# Substitutions in a minibinder against a DUF600 family protein

The target was a DUF600 family protein from Actinomycetes, and the sequence used may represent a single domain. The binder was a 63-residue miniprotein.

Target sequence: MTTPMPPDEQYRLLGEATKVVLEQAPAGWQRIIMDYLTLGGKVNVGASAMLADGRVVRLSPPRTLAPLFSELRSGMYTQDVGTWYSFRLIVDPPDTFSVKYNYNDLPSFPSAPEREHFQREQERFPRSPENMPDWFQRGLQG

Starting binder sequence: QIYPDAFDFAREFLGERGLALSQYEYMEDDSIEEQIEYVASKIKDKKIAEEFLREAREYFKKQ

Predicted starting complex, target first:
Amino acid sequence: MTTPMPPDEQYRLLGEATKVVLEQAPAGWQRIIMDYLTLGGKVNVGASAMLADGRVVRLSPPRTLAPLFSELRSGMYTQDVGTWYSFRLIVDPPDTFSVKYNYNDLPSFPSAPEREHFQREQERFPRSPENMPDWFQRGLQG
Amino acid sequence: QIYPDAFDFAREFLGERGLALSQYEYMEDDSIEEQIEYVASKIKDKKIAEEFLREAREYFKKQ
């Protein structure tokens, strides 16, 4: 049944992810942003750091983050309602983080998801039709 | 050092050359070779891309 991961466990996983990302933080960093997008096994991840002088340094998020985000995503699933498709993690010094989840908008994949990705998403994290975004229903049609 | 996939190998390889792969896409079930080809396609410098292909393929052949 629907037993969503409690908020303190969600924060623990995000805290672990934050520690991993901070291993790449350049000297003088003032903000890190990481975006994680997923749909039916398709994943896009990117991260950058903003320095005090306004420069933006691109970071390379390690694949070791994938199990953390998979656990978070599965744990936040609510039967018939779904789970999020993407999040933005914002980290401020020294290690303060905040997160914003996207439950209903098409994630901005550079390579458009295909029908198989929508089918796999619905198999793994089913939503009732009333909770499926229009773009998701269209993706299932091909 | 042991790299579990081509993206972790690429992070070290590119980092040694002052480069980074800052955004990437993948399928959860991509093979190592598919990952290698993806990373190489994102390296703008042709010589570095060819070196990456050779070194990554050699590393993962031993695994």

The site on the target centred on a strand running from Lys42 to Ala47, preceded by Gly41. It also took in the stretch from Arg58 to Arg63, the helical residues Gln24 and Ala66, a loop from Phe109 to Ser111, and a helical patch of Glu116, His117, Arg120 and Arg124.

All complexes were computer models, and all binding outcomes were predicted from them rather than measured. Each variant carried one substitution in the working design, meaning the best design up to that point. The starting binder could not be placed reliably on the target.

## The binder strand and helices

Per the model, changing binder Met27 to His probably left recognition of the target as it was. This put a polar ring in place of a flexible, hydrophobic side chain on the binder strand. Neither version had a dependable binding mode, so their contacts could not be compared, and Met27 was kept.

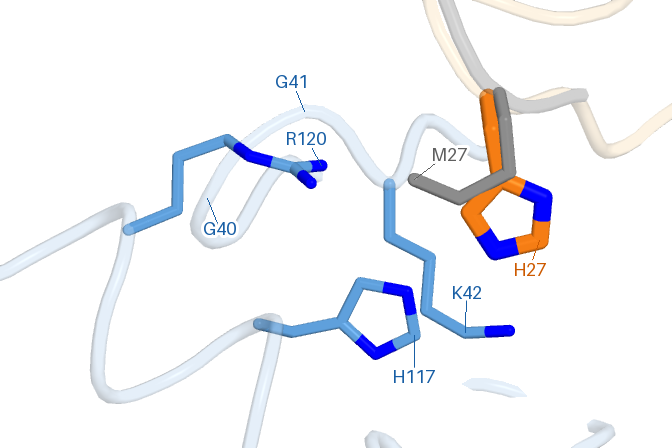
Binder Met27 to His is shown with target Gly41, Lys42, His117 and Arg120, with the old side chain in gray, the new one in orange and target residues in blue. Throughout, dashed lines are the polar contacts of just the one model drawn; some don't hold up in repeat predictions, and the text doesn't count them.

For the Gln35 to Glu variant, predicted binding was on par with that of the working design. The substitution added a negative charge to the binder's second helix with little change in shape. The placement of the binder remained uncertain, and the substitution was not carried forward.

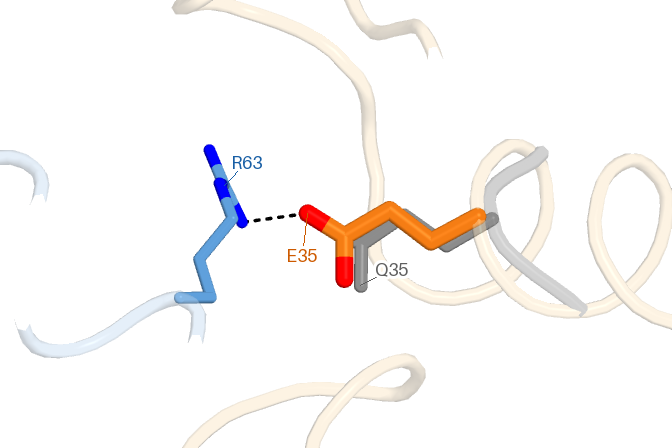
Binder Gln35 to Glu is shown with target Arg63.

In the Tyr26 to Val variant, computed recognition was about equal to that of the working design. Valine generally suits strands, but exchanging the large aromatic ring for this short, branched side chain produced no well-defined complex. The binder retained Tyr26.

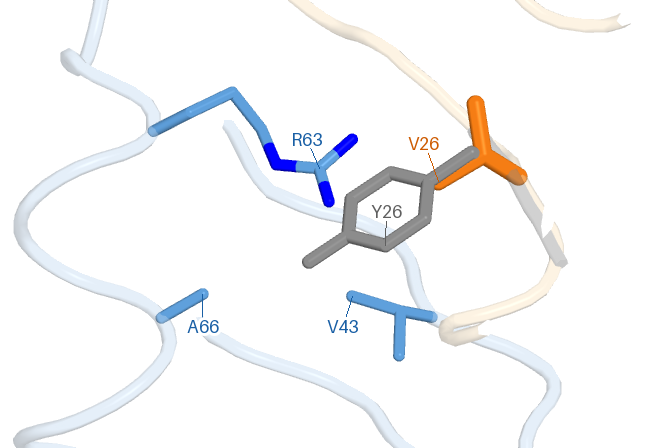
Binder Tyr26 to Val is shown with target Val43, Arg63 and Ala66.

When Tyr26 was changed to Gln, the binder was expected to bind worse. Glutamine is more polar and less inclined to form strands than either tyrosine or valine, which may account for the difference. No trustworthy contacts were available to support that inference, and the variant was discarded.

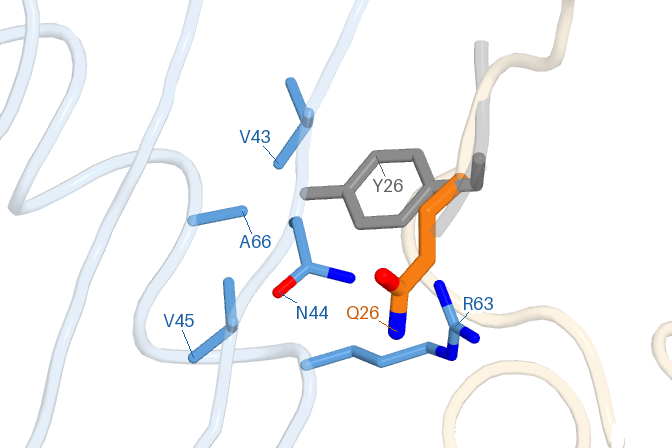
Binder Tyr26 to Gln is shown with target Val43, Asn44, Val45, Arg63 and Ala66.

Asp8 to Gln, in the binder's first helix, registered as essentially no change in predicted binding. Removing the charge and lengthening the side chain left the binder's position on the target unresolved, so Asp8 stayed.

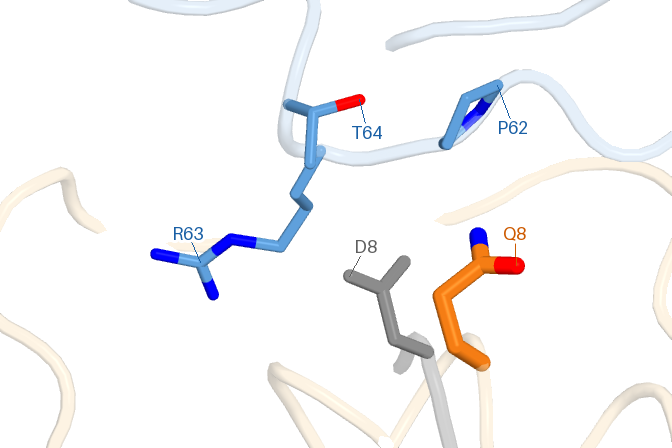
Binder Asp8 to Gln is shown with target Pro62, Arg63 and Thr64.

The Arg11 to His variant roughly kept its modelled affinity. A long, positively charged side chain in the same binder helix became a shorter, largely neutral ring. Neither form docked convincingly, and Arg11 was retained.

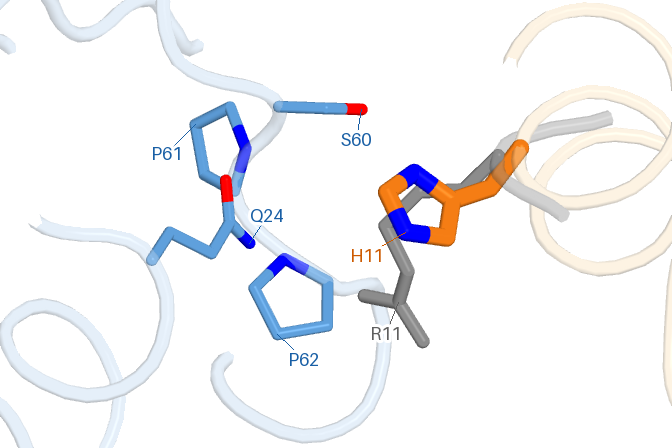
Binder Arg11 to His is shown with target Gln24, Ser60, Pro61 and Pro62.

According to the model, Tyr24 to Ala probably made little difference to recognition. The binder strand lost an entire aromatic ring, but with no settled complex before or after, this said little about the ring's value in a formed interface. The working design was unchanged.

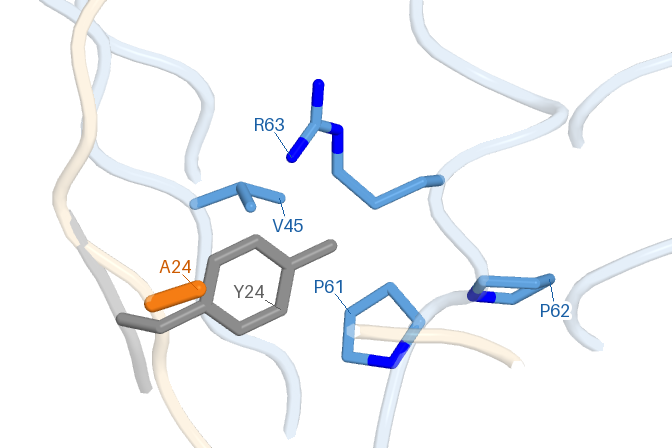
Binder Tyr24 to Ala is shown with target Val45, Pro61, Pro62 and Arg63.

## The binder strand and its adjoining loops

Computed binding of the Ser22 to Asn variant was comparable to that of the working design. Both residues are small, polar and common in loops such as this one, which leads into the binder strand. No clear binding mode emerged, and Ser22 was kept.

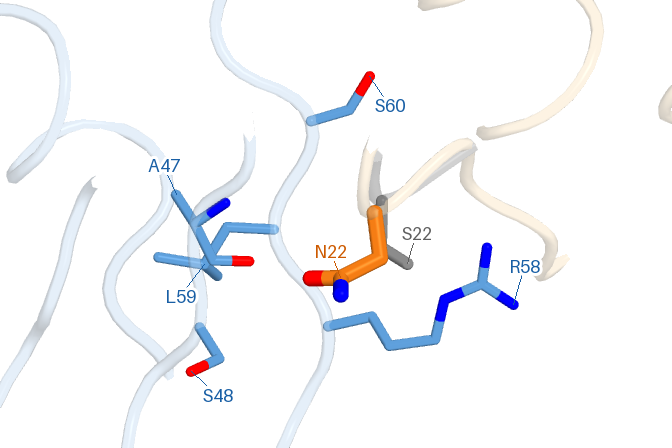
Binder Ser22 to Asn is shown with target Ala47, Ser48, Arg58, Leu59 and Ser60.

In the Asp29 to Trp variant, predicted recognition was poorer than in the working design. A bulky aromatic group replaced a small acidic one in the loop following the binder strand. Either the lost charge or the added bulk could have been responsible, but the complexes were too uncertain to tell. The substitution was dropped.

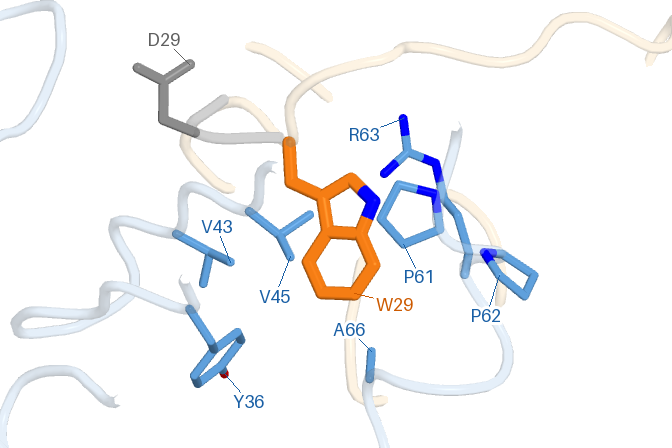
Binder Asp29 to Trp is shown with target Tyr36, Val43, Val45, Pro61, Pro62, Arg63 and Ala66, with the old binder laid onto the new pose.

With Tyr24 changed to Ile, the binder was expected to bind about equally well. Like alanine before it, this branched hydrophobic residue left the binder without a defined position on the target. Tyr24 remained in the strand.

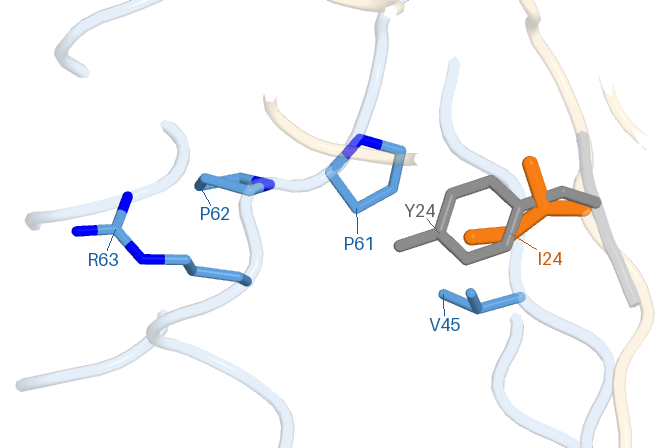
Binder Tyr24 to Ile is shown with target Val45, Pro61, Pro62 and Arg63.

Ala20 to Val represented an improvement on the working design in predicted binding. Whereas the alanine version had no reliable placement, the variant adopted a defined one, with binder Val20, in the loop before the strand, resting against target Arg58, Leu59 and Ser60. The added methyl groups plausibly supplied enough nonpolar surface to seat the loop on this stretch. The variant became the working design.

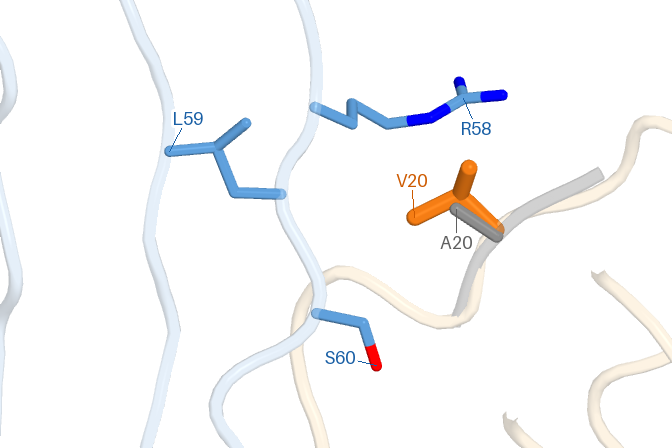
Binder Ala20 to Val is shown with target Arg58, Leu59 and Ser60.

The Met27 to Asp variant gained predicted affinity. On the binder strand, Met27 had lain against target Gly41, Lys42 and His117, whereas Asp27 formed a hydrogen bond to His117 and a salt bridge with Arg120. A carboxylate probably suited this basic patch better than a hydrophobic chain did. Histidine, tried earlier in a binder without Val20, had offered no such charge.

Packing also appeared elsewhere, between binder Asp8 and target Arg63, binder Arg11 and target Pro62, and binder Glu25 and target Pro110. Asp27 was carried forward together with Val20.

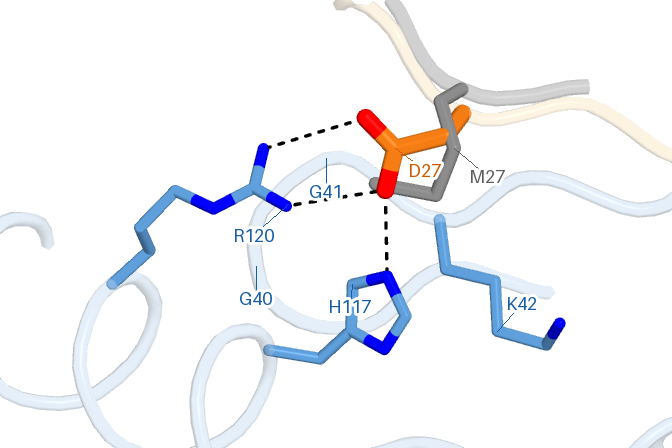
Binder Met27 to Asp is shown with target Gly41, Lys42, His117 and Arg120.

Per the model, Tyr26 to Phe probably impaired recognition of the target. Binder Phe26 preserved the tyrosine's backbone hydrogen bond and packing with target Val43 but lost its contact with target Arg63. The hydroxyl may have helped the ring reach that arginine in this complex. It was not necessarily required in every setting, since valine had been tolerated before the binder had a defined placement. Tyr26 was kept.

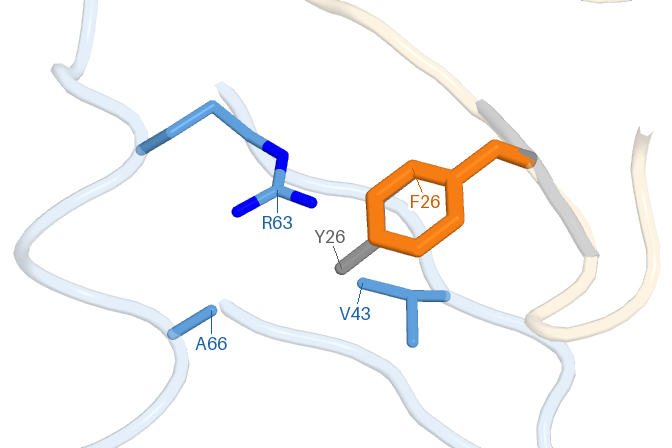
Binder Tyr26 to Phe is shown with target Val43, Arg63 and Ala66.

## The periphery and centre of the interface

For the Pro4 to Ile variant, predicted binding was far stronger than that of the working design. Pro4, in the binder's amino-terminal loop, had made no persistent contact with the target, and Ile4 only grazed target Arg63. Farther away, binder Arg11 gained a hydrogen bond to target Gln24, and binder Glu25 came to rest against target Lys42.

The slight direct contact did not explain so large an effect. Removing proline's constraint on the backbone may have let the neighbouring helix settle more favorably. Ile4 joined the working design.

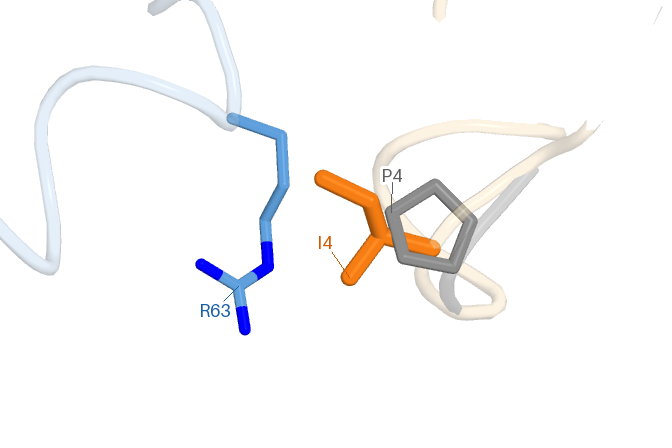
Binder Pro4 to Ile is shown with target Arg63.

In the Ser41 to Gly variant, modelled recognition was poorer than in the working design. Neither residue, located in the binder's second helix, engaged the target consistently. Even so, binder Arg11 lost its hydrogen bond to target Gln24, binder Val20 its backbone hydrogen bond to target Arg58, and binder Glu25 its packing against target Lys42. Glycine tends to destabilize helices, so a looser fold may have disturbed the interface indirectly. Ser41 was retained.

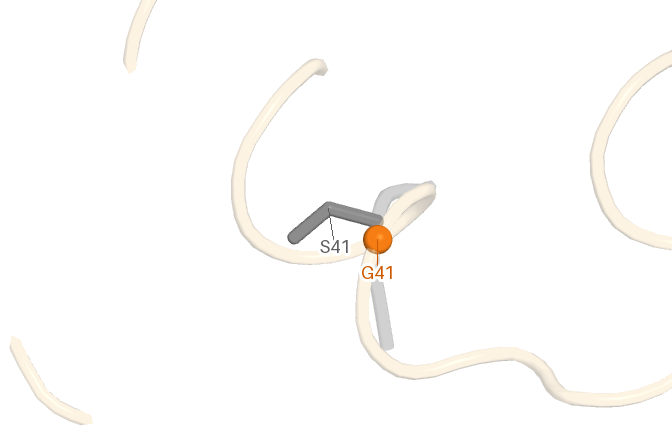
Binder Ser41 to Gly is shown, with no target residue close enough to be drawn.

When Gln23 was changed to Glu, the binder was expected to bind less well. On the binder strand, both residues hydrogen-bonded to target Asn44 and lay against Asn44 and Gly46, so local contacts did not explain the result. Elsewhere, the backbone hydrogen bond from binder Val20 to target Arg58 disappeared, as did the packing of binder Glu25 against target Lys42. Extra negative charge on an already acidic strand may have shifted its fit. The substitution was not adopted.

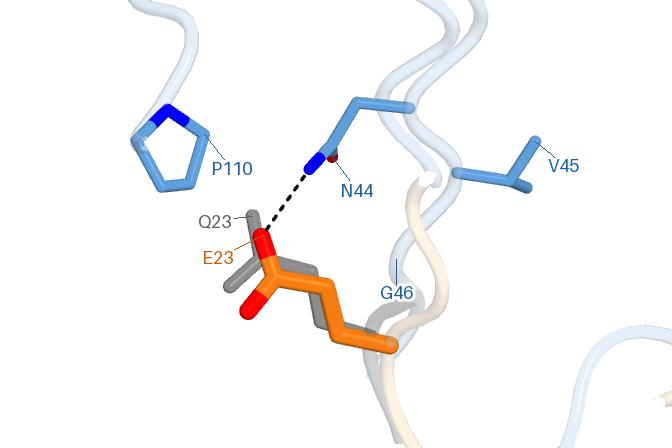
Binder Gln23 to Glu is shown with target Asn44, Val45, Gly46 and Pro110.

## The interface as a whole

The best design overall combined Pro4 to Ile, Ala20 to Val and Met27 to Asp. Its predicted binding was far better than that of the starting binder, and its interface was modelled with confidence.

Final binder sequence: QIYIDAFDFAREFLGERGLVLSQYEYDEDDSIEEQIEYVASKIKDKKIAEEFLREAREYFKKQ

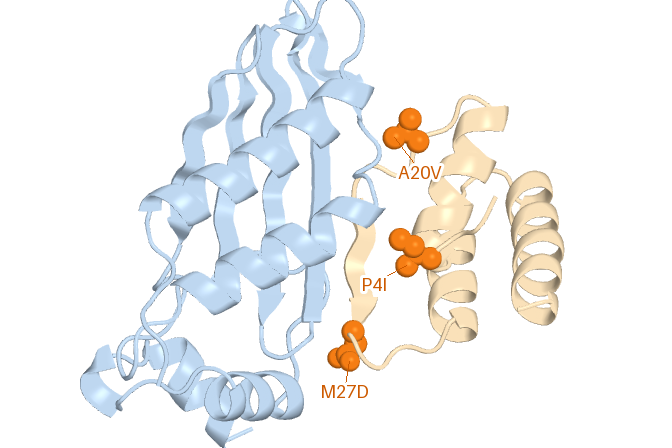
The whole final complex is shown with the target in pale blue, the binder in pale orange and the side chains that differ from the start as orange spheres.

The predictions favored a binder that paired its backbone with the target strand. Binder Ser22, Tyr24, Tyr26 and Glu28 formed backbone hydrogen bonds with target Ala47, Val45, Val43 and Gly41, respectively. Along this segment, binder Tyr24 covered target Val45 and Pro61, and binder Tyr26 covered target Val43. Binder Gln23 offered a neutral amide to target Asn44.

Acidic side chains suited one end of the pairing. Binder Glu25 formed a salt bridge with target Lys42, binder Asp27 and Asp29 with target Arg120, and binder Glu28 with target Arg124. Only the benefit of Asp27 was isolated in a defined complex, and Asp29 also lay near the like charge of target Glu116. At the other end, the models favored a compact hydrophobic residue at binder position 20, against target Arg58 to Ser60. In addition, binder Arg11 hydrogen-bonded to target Gln24 and the Ser60 backbone, binder Asp5 paired with target Arg63, and isoleucine was strongly preferred to proline at binder position 4.

The predictions disfavored glutamine or phenylalanine at binder position 26, glutamate at position 23, tryptophan at position 29 and glycine within the helix at position 41. Substitutions that appeared neutral were all tested before the binder had a defined placement, so the models gave no assurance that the final interface would tolerate them.